User: The target is a helix-turn-helix transcriptional regulator from Natrialbaceae: MTVAETERSTSWSDLSSFQRDVLEAIAHLESSSEESYGLAIQNRLEEHYSDVNPPRLYQNLDALIADGLLERSELDGRTNSYTLTSDARELLEESVHRRAEACGLEVTSTDGGDQ
The starting design is a 66-residue minibinder: SLEELESLIDQYARAIRKYEKNQEYVKNFDEPDEKMSPANIAEYDHQLIREIAYYKRKIIEYLASQ

In silico complex, binder last:
């Protein structure tokens, strides 16, 4: 056995729908070069959810950190920022590829696919 | 445009509603080990106050520019 494939890492199927949406919301903030703090994440989620419970959001942020999918860091002014780890980015990218294949779409071409 | 003003007013009102709801959570908060820590409550409250002030200012700037 030459490689252990994330045997203690959280898989996509282990995540709740809410946790997946939290990761996606943070990815959106990062891609927009916005600071990813609790209120910002909540506002992003509320584009899809009618109401987001702040206690539940923060509980899930902590759980995702414990799973190695998020890192917490301090911003100036005593606000915490939440960023995706490389593991979280890989889970999100894999999910996109699975959905694209199911729909018959191409997300990224490895050979410069001209078709 | 009127769409921009409507969006600002909506965001201002939503921020105020969240602030009021957070005050309600603070009054009823009694499970720090599974909900929000006091530090997270304070951080969230601080961000709400800043957001309310931001959207209020944007509305005023828009109206002054008309």
């Amino acid at each position: 056995m030459t490689v252990a494939e994330t045997e203690r890492s959280t898989s996509w199927s282990d995540l709740s729908s809410f946790q997946r949406d939290v990761l996606e919301a943070i990815a959106h903030l990062e891609s927009s070069s916005e600071e990813s703090y609790g209120l910002a994440i909540q506002n992003r989620l509320e584009e899809h959810y009618s109401d987001v419970n702040p206690p539940r959001l923060y509980q899930n942020l902590d759980a995702l950190i414990a799973d190695g999918l998020l890192e917490r860091s301090e911003l100036d002014g005593r606000t915490n920022s939440y960023t995706l780890t490389s593991d979280a980015r890989e889970l999100l990218e894999e999910s996109v590829h699975r959905r694209a294949e199911a729909c018959g779409l191409e997300v990224t071409s490895t050979d410069g696919g001209d078709q | 445009s009127l769409e921009e003003l409507e969006s600002l007013i909506d965001q201002y009102a939503r921020a105020i509603r969240k602030y009021e709801k957070n005050q309600e959570y603070v009054k009823n908060f009694d499970e720090p080990d599974e909900k929000m820590s006091p530090a997270n409550i304070a951080e969230y409250d601080h961000q709400l106050i800043r957001e309310i002030a931001y959207y209020k200012r944007k509305i005023i700037e828009y109206l002054a520019s008309q």
Where does it sit?

Expert: Its first two helices and the loop between them face target helices carrying L39, Q42, N43, E46, P54, P55 and Y58, with Y37, T79 and N80 nearby. All structures and binding outcomes here are computed, and none has been measured.

User: Does Q47K make a stronger or weaker binder?

Expert: Much weaker, by prediction. Binder Q47, in helix 2, rests against target Y37, L39 and T79. The lysine variant has no reliable pose; a long, charged side chain may fit this spot poorly.

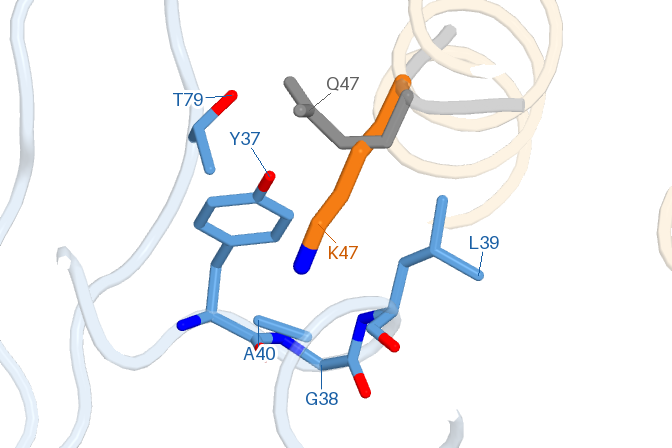
Q47K overlaid on the earlier pose near target Y37, L39 and T79, with the old side chain gray, the new orange and target residues blue. Here and below, any dashes link polar atoms that lie close in one sampled model; a bond that most other predictions lack is treated as absent in the text.

User: Is binding impaired by L48I?

Expert: Yes, predicted binding is impaired. L48 touches target L39 from helix 2, and the variant cannot be placed confidently. Isoleucine is equally hydrophobic but branches nearer the backbone, so shape probably matters.

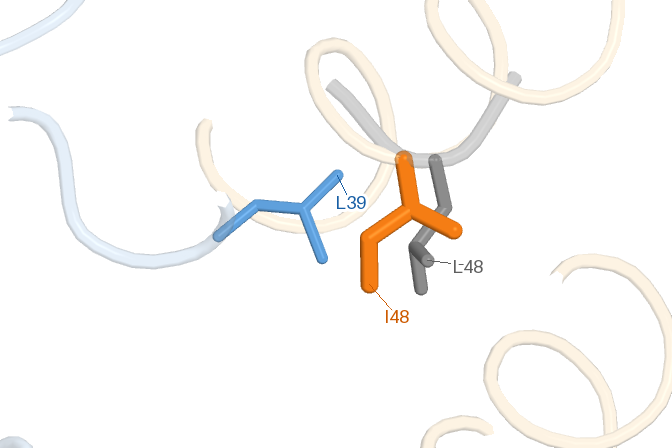
L48I overlaid on the earlier pose beside target L39.

User: Y44K would impair recognition of the target. True?

Expert: True, and severely in the prediction. Y44, in helix 2, nestles among target L39, Q42, P54 and Y58 and hydrogen-bonds to Q42. Lysine leaves the pose uncertain, plausibly because it replaces a broad ring with a charge in largely nonpolar surroundings.

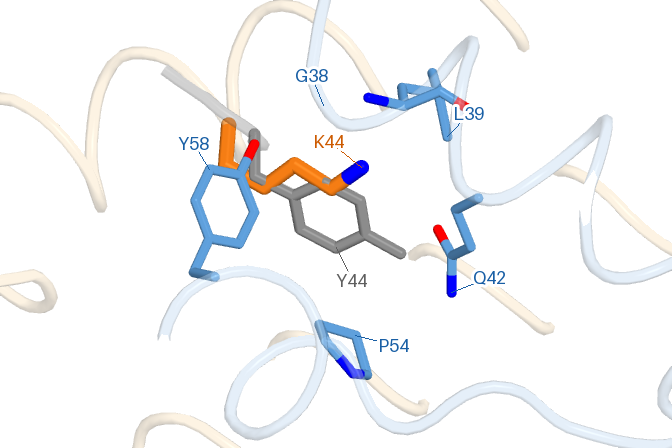
Y44K overlaid on the earlier pose among target L39, Q42, P54 and Y58.

User: Is K18M with E34F likely to hurt the interaction?

Expert: Yes, the pair is expected to hurt. K18, in helix 1, touches target Q42, hydrogen-bonds to N43 and forms a salt bridge with E46; the binder's loop residue E34 only grazes target Q59. No dependable pose emerges. Methionine cannot make lysine's polar bonds, but either mutation could be responsible.

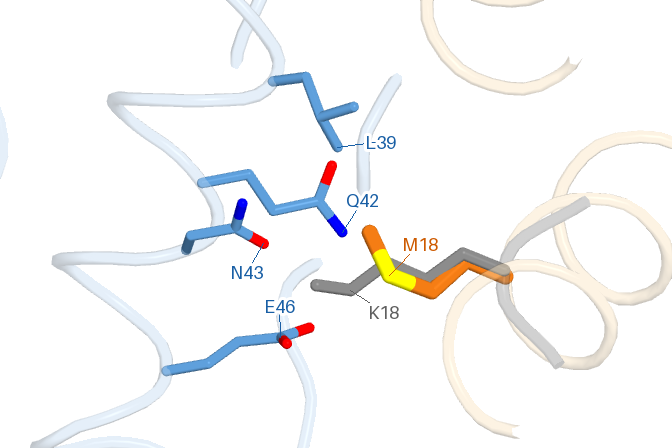
K18M near target L39, Q42, N43 and E46.

User: Does E43F strengthen the binder's hold?

Expert: No, computed binding gets far weaker. E43, in helix 2, lies against target T79 and hydrogen-bonds to N80, including its backbone. The variant's placement is unclear, but phenylalanine's side chain cannot supply those bonds.

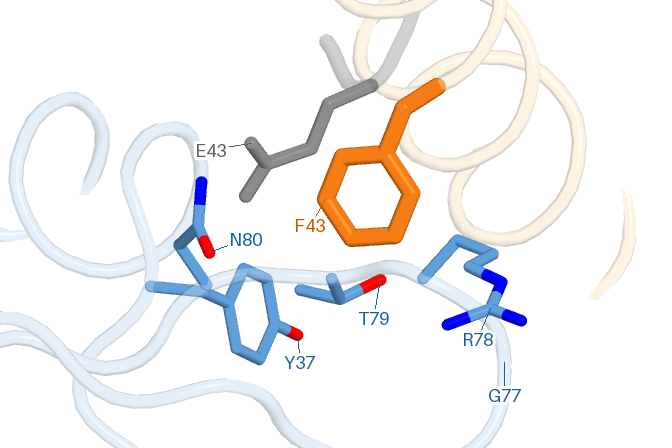
E43F overlaid on the earlier pose near target T79 and N80.

User: Is Y44I harmful or helpful?

Expert: Very harmful, according to the prediction, with no trustworthy pose. Isoleucine lacks the reach and hydroxyl that tyrosine presents to target L39, Q42, P54 and Y58, suggesting that hydrophobicity alone is insufficient.

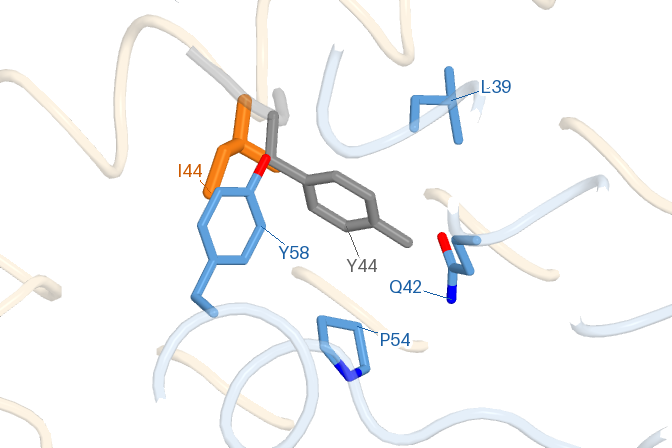
Y44I overlaid on the earlier pose among target L39, Q42, P54 and Y58.

User: Would E43P give a stronger or weaker binder?

Expert: A far weaker one is predicted, and its pose is unresolved. Proline may distort helix 2 and, like phenylalanine, lacks the carboxylate that bonds to target N80.

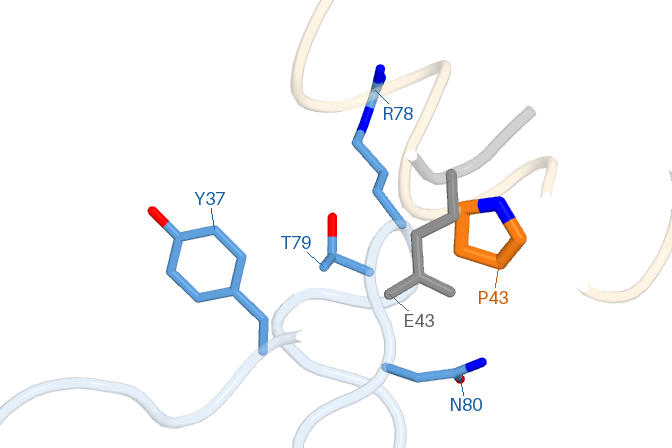
E43P near target Y37, R78, T79 and N80.

User: Is binding impaired by N40F with Y44E?

Expert: Yes, modelled binding drops sharply. N40, in helix 2, leans on target Y58, which Y44 also touches. The variant finds no convincing position. Losing the tyrosine could explain this, so N40F cannot be judged separately.

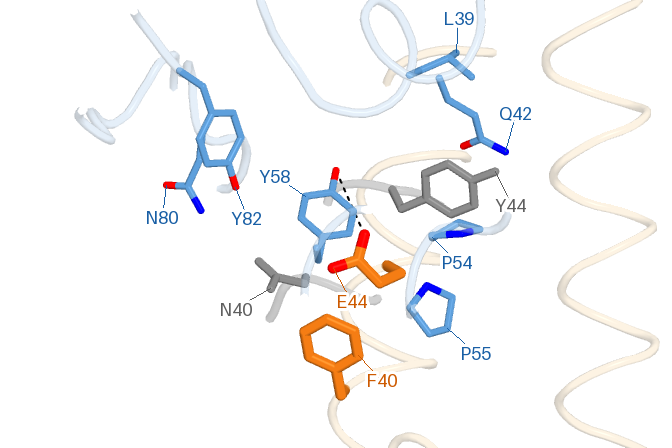
Y44E and N40F near target L39, Q42, P54 and Y58.

User: K21R with Y44N would impair recognition. True?

Expert: True, recognition is predicted to suffer. K21, in helix 1, forms a salt bridge with target D51. Arginine keeps the charge, whereas asparagine gives up the ring at 44, the likelier cause. Neither mutation is isolated, though, and the pose is uncertain.

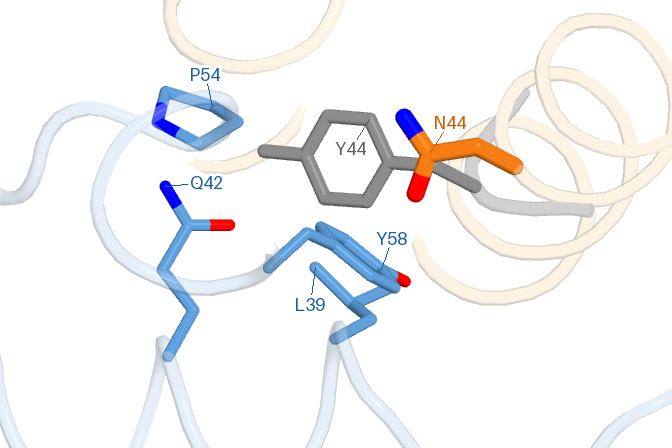
Y44N overlaid on the earlier pose among target L39, Q42, P54 and Y58.

User: Is Q47N likely to hurt the interaction?

Expert: No, it is predicted to help greatly, and this becomes the running best. N47 keeps glutamine's contacts with target Y37 and L39, leaves T79, and hydrogen-bonds to the backbone of G38 and L39. The shorter side chain seems to put its amide at just the right distance.

Binder K18 also gains a hydrogen bond to target Q42. Binder E43 gains one to Y82, while losing T79 and its bond to the N80 backbone.

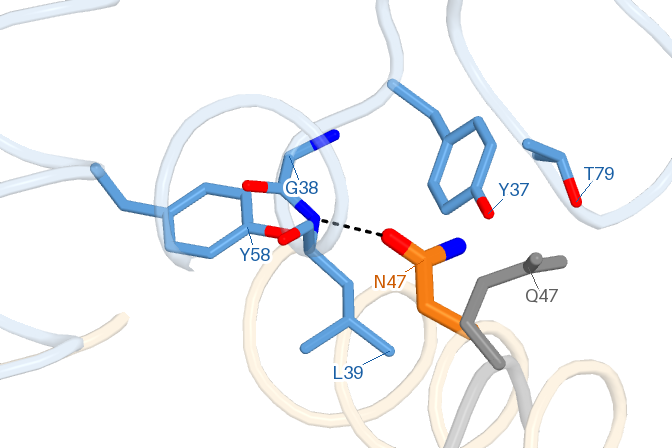
Q47N near target Y37, G38, L39 and T79.

User: With N47 in place, does M36G with Y44T strengthen the hold?

Expert: No, predicted binding is much weaker, with no settled pose. The loop's M36 covers target P54, P55 and Y58, adjoining Y44's patch. Both replacements are smaller and probably leave this surface poorly covered, though their effects cannot be separated.

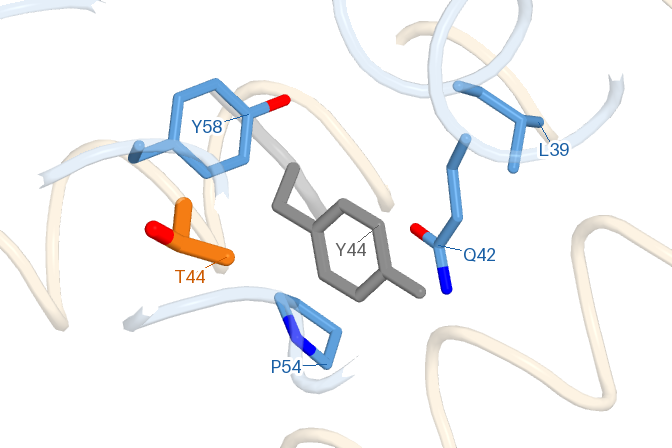
Y44T among target L39, Q42, P54 and Y58.

User: Is K18H with E34W harmful or helpful?

Expert: Very harmful, as modelled. H18 hydrogen-bonds to target E46 but loses lysine's salt bridge and its bonds to Q42 and N43. W34 touches target P55, replacing E34's hydrogen bond to the R56 backbone.

Binder N47 trades its L39 backbone bond for one to target T79, and binder E43 shifts toward T79, losing packing with N80 and its Y82 bond. The polar network seems disturbed, by either mutation or both.

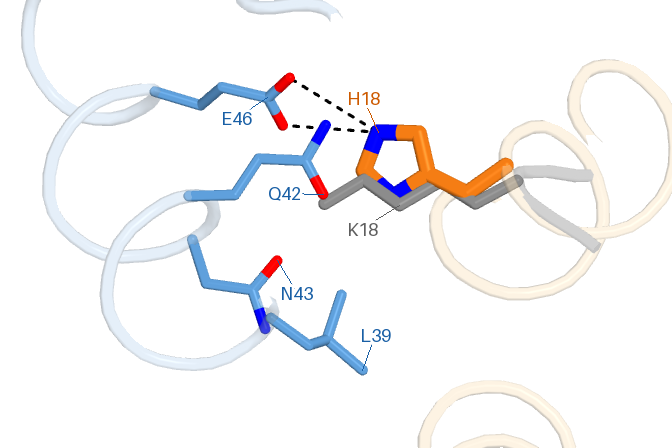
K18H near target Q42, N43 and E46.

User: Does R50Y make a stronger or weaker binder?

Expert: Stronger, by prediction, and it joins N47 in the running best. In helix 2, R50's salt bridge with target E35 gives way to tyrosine packing against target Y37. Binder E43 also gains a hydrogen bond to target Y58. Aromatic contact may be worth more here than the ion pair.

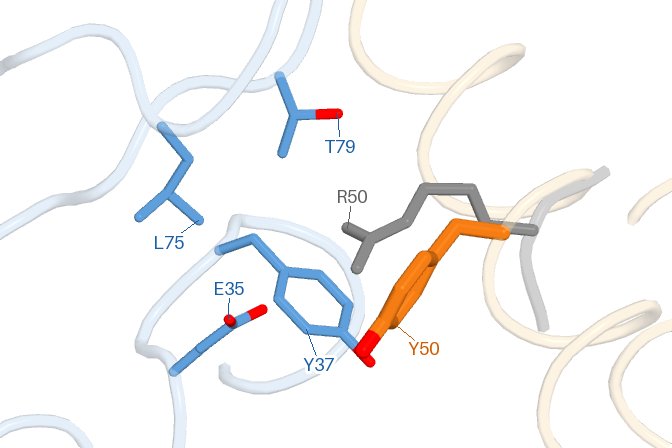
R50Y near target E35 and Y37.

User: Is binding impaired by N40Q?

Expert: No, predicted binding is about the same. Q40 still touches target Y58 and reaches D62 with a hydrogen bond, but binder K18 loses its bond to target Q42. These may offset each other. The running best keeps N40.

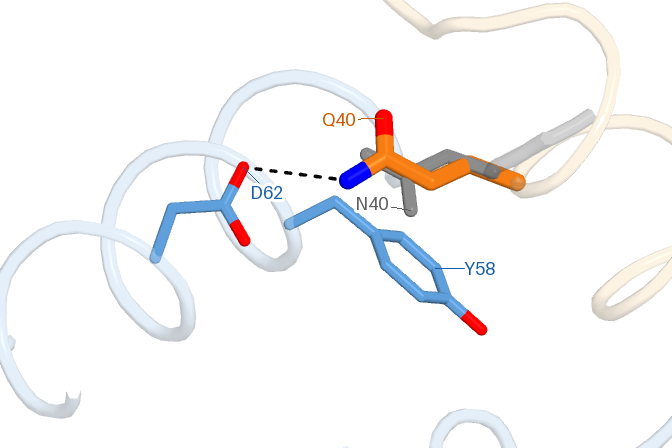
N40Q beside target Y58 and D62.

User: A13E with D45Y would impair recognition. True?

Expert: True, a large loss is predicted. Neither position 13, in helix 1, nor 45, in helix 2, steadily touches the target before or after. Binder K18 loses its bond to target Q42 and binder E43 its packing with Y82, but that hardly explains so large a drop. This step is discarded.

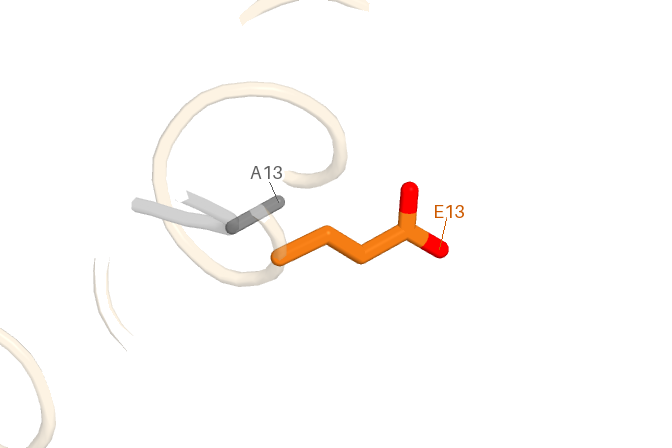
A13E, with no target residue close enough to be drawn.

User: Is P32A with N40Q likely to hurt the interaction?

Expert: No, it is expected to help, and both mutations enter the running best. Q40 again adds a bond to target D62 while touching Y58, and binder K18 again loses its Q42 bond. Loop position 32 has no lasting target contact as either residue. Since N40Q alone is neutral, P32A appears to contribute, perhaps by relaxing the loop, though it may need Q40.

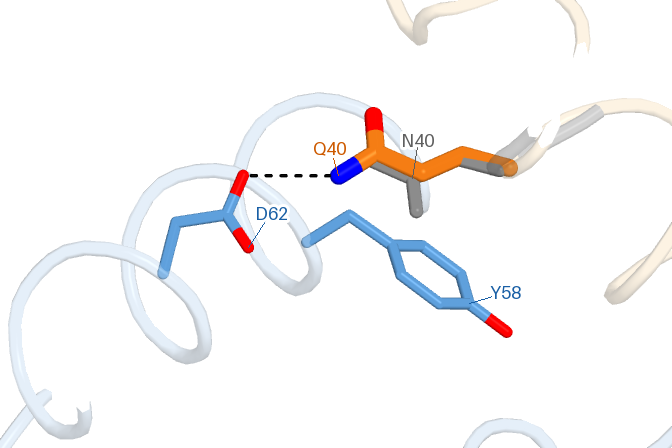
N40Q beside target Y58 and D62.

User: Which design is best overall?

Expert: The one carrying P32A, N40Q, Q47N and R50Y, which has a confident modelled interface and is predicted to bind far better than the start: SLEELESLIDQYARAIRKYEKNQEYVKNFDEADEKMSPAQIAEYDHNLIYEIAYYKRKIIEYLASQ

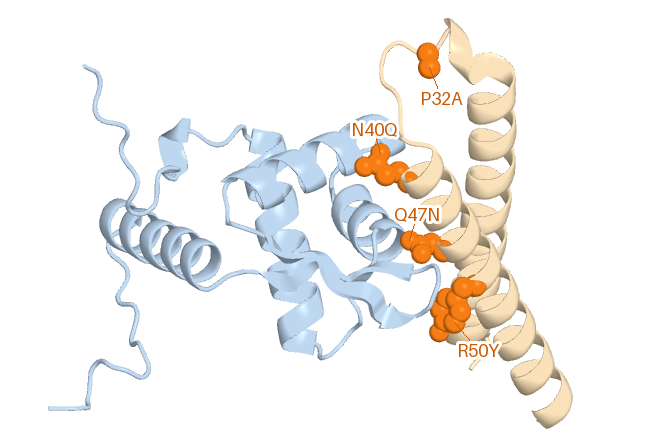
The final complex, with the target pale blue, the binder pale orange and side chains that differ from the start as orange spheres.

User: What does this target want from a binder?

Expert: The predictions favor tyrosine at binder position 44 against target L39, Q42, P54 and Y58, with leucine at 48 on L39. They favor a short amide at 47 for the G38 and L39 backbone, and glutamate at 43 to bond with target Y58, N80 and Y82.

Tyrosine at 50 is favored too, although its contact with target Y37 is not evident in the final model, as is alanine at 32 paired with glutamine at 40. With less direct evidence, the models support keeping M36 over the target's prolines, E34 near target R56, and positive R14, K18 and K21 opposite target E46 and D51.

They disfavor losing the ring at 44, phenylalanine or proline at 43, lysine at 47, isoleucine at 48, and the combination of A13E and D45Y, even though neither residue steadily touches the target.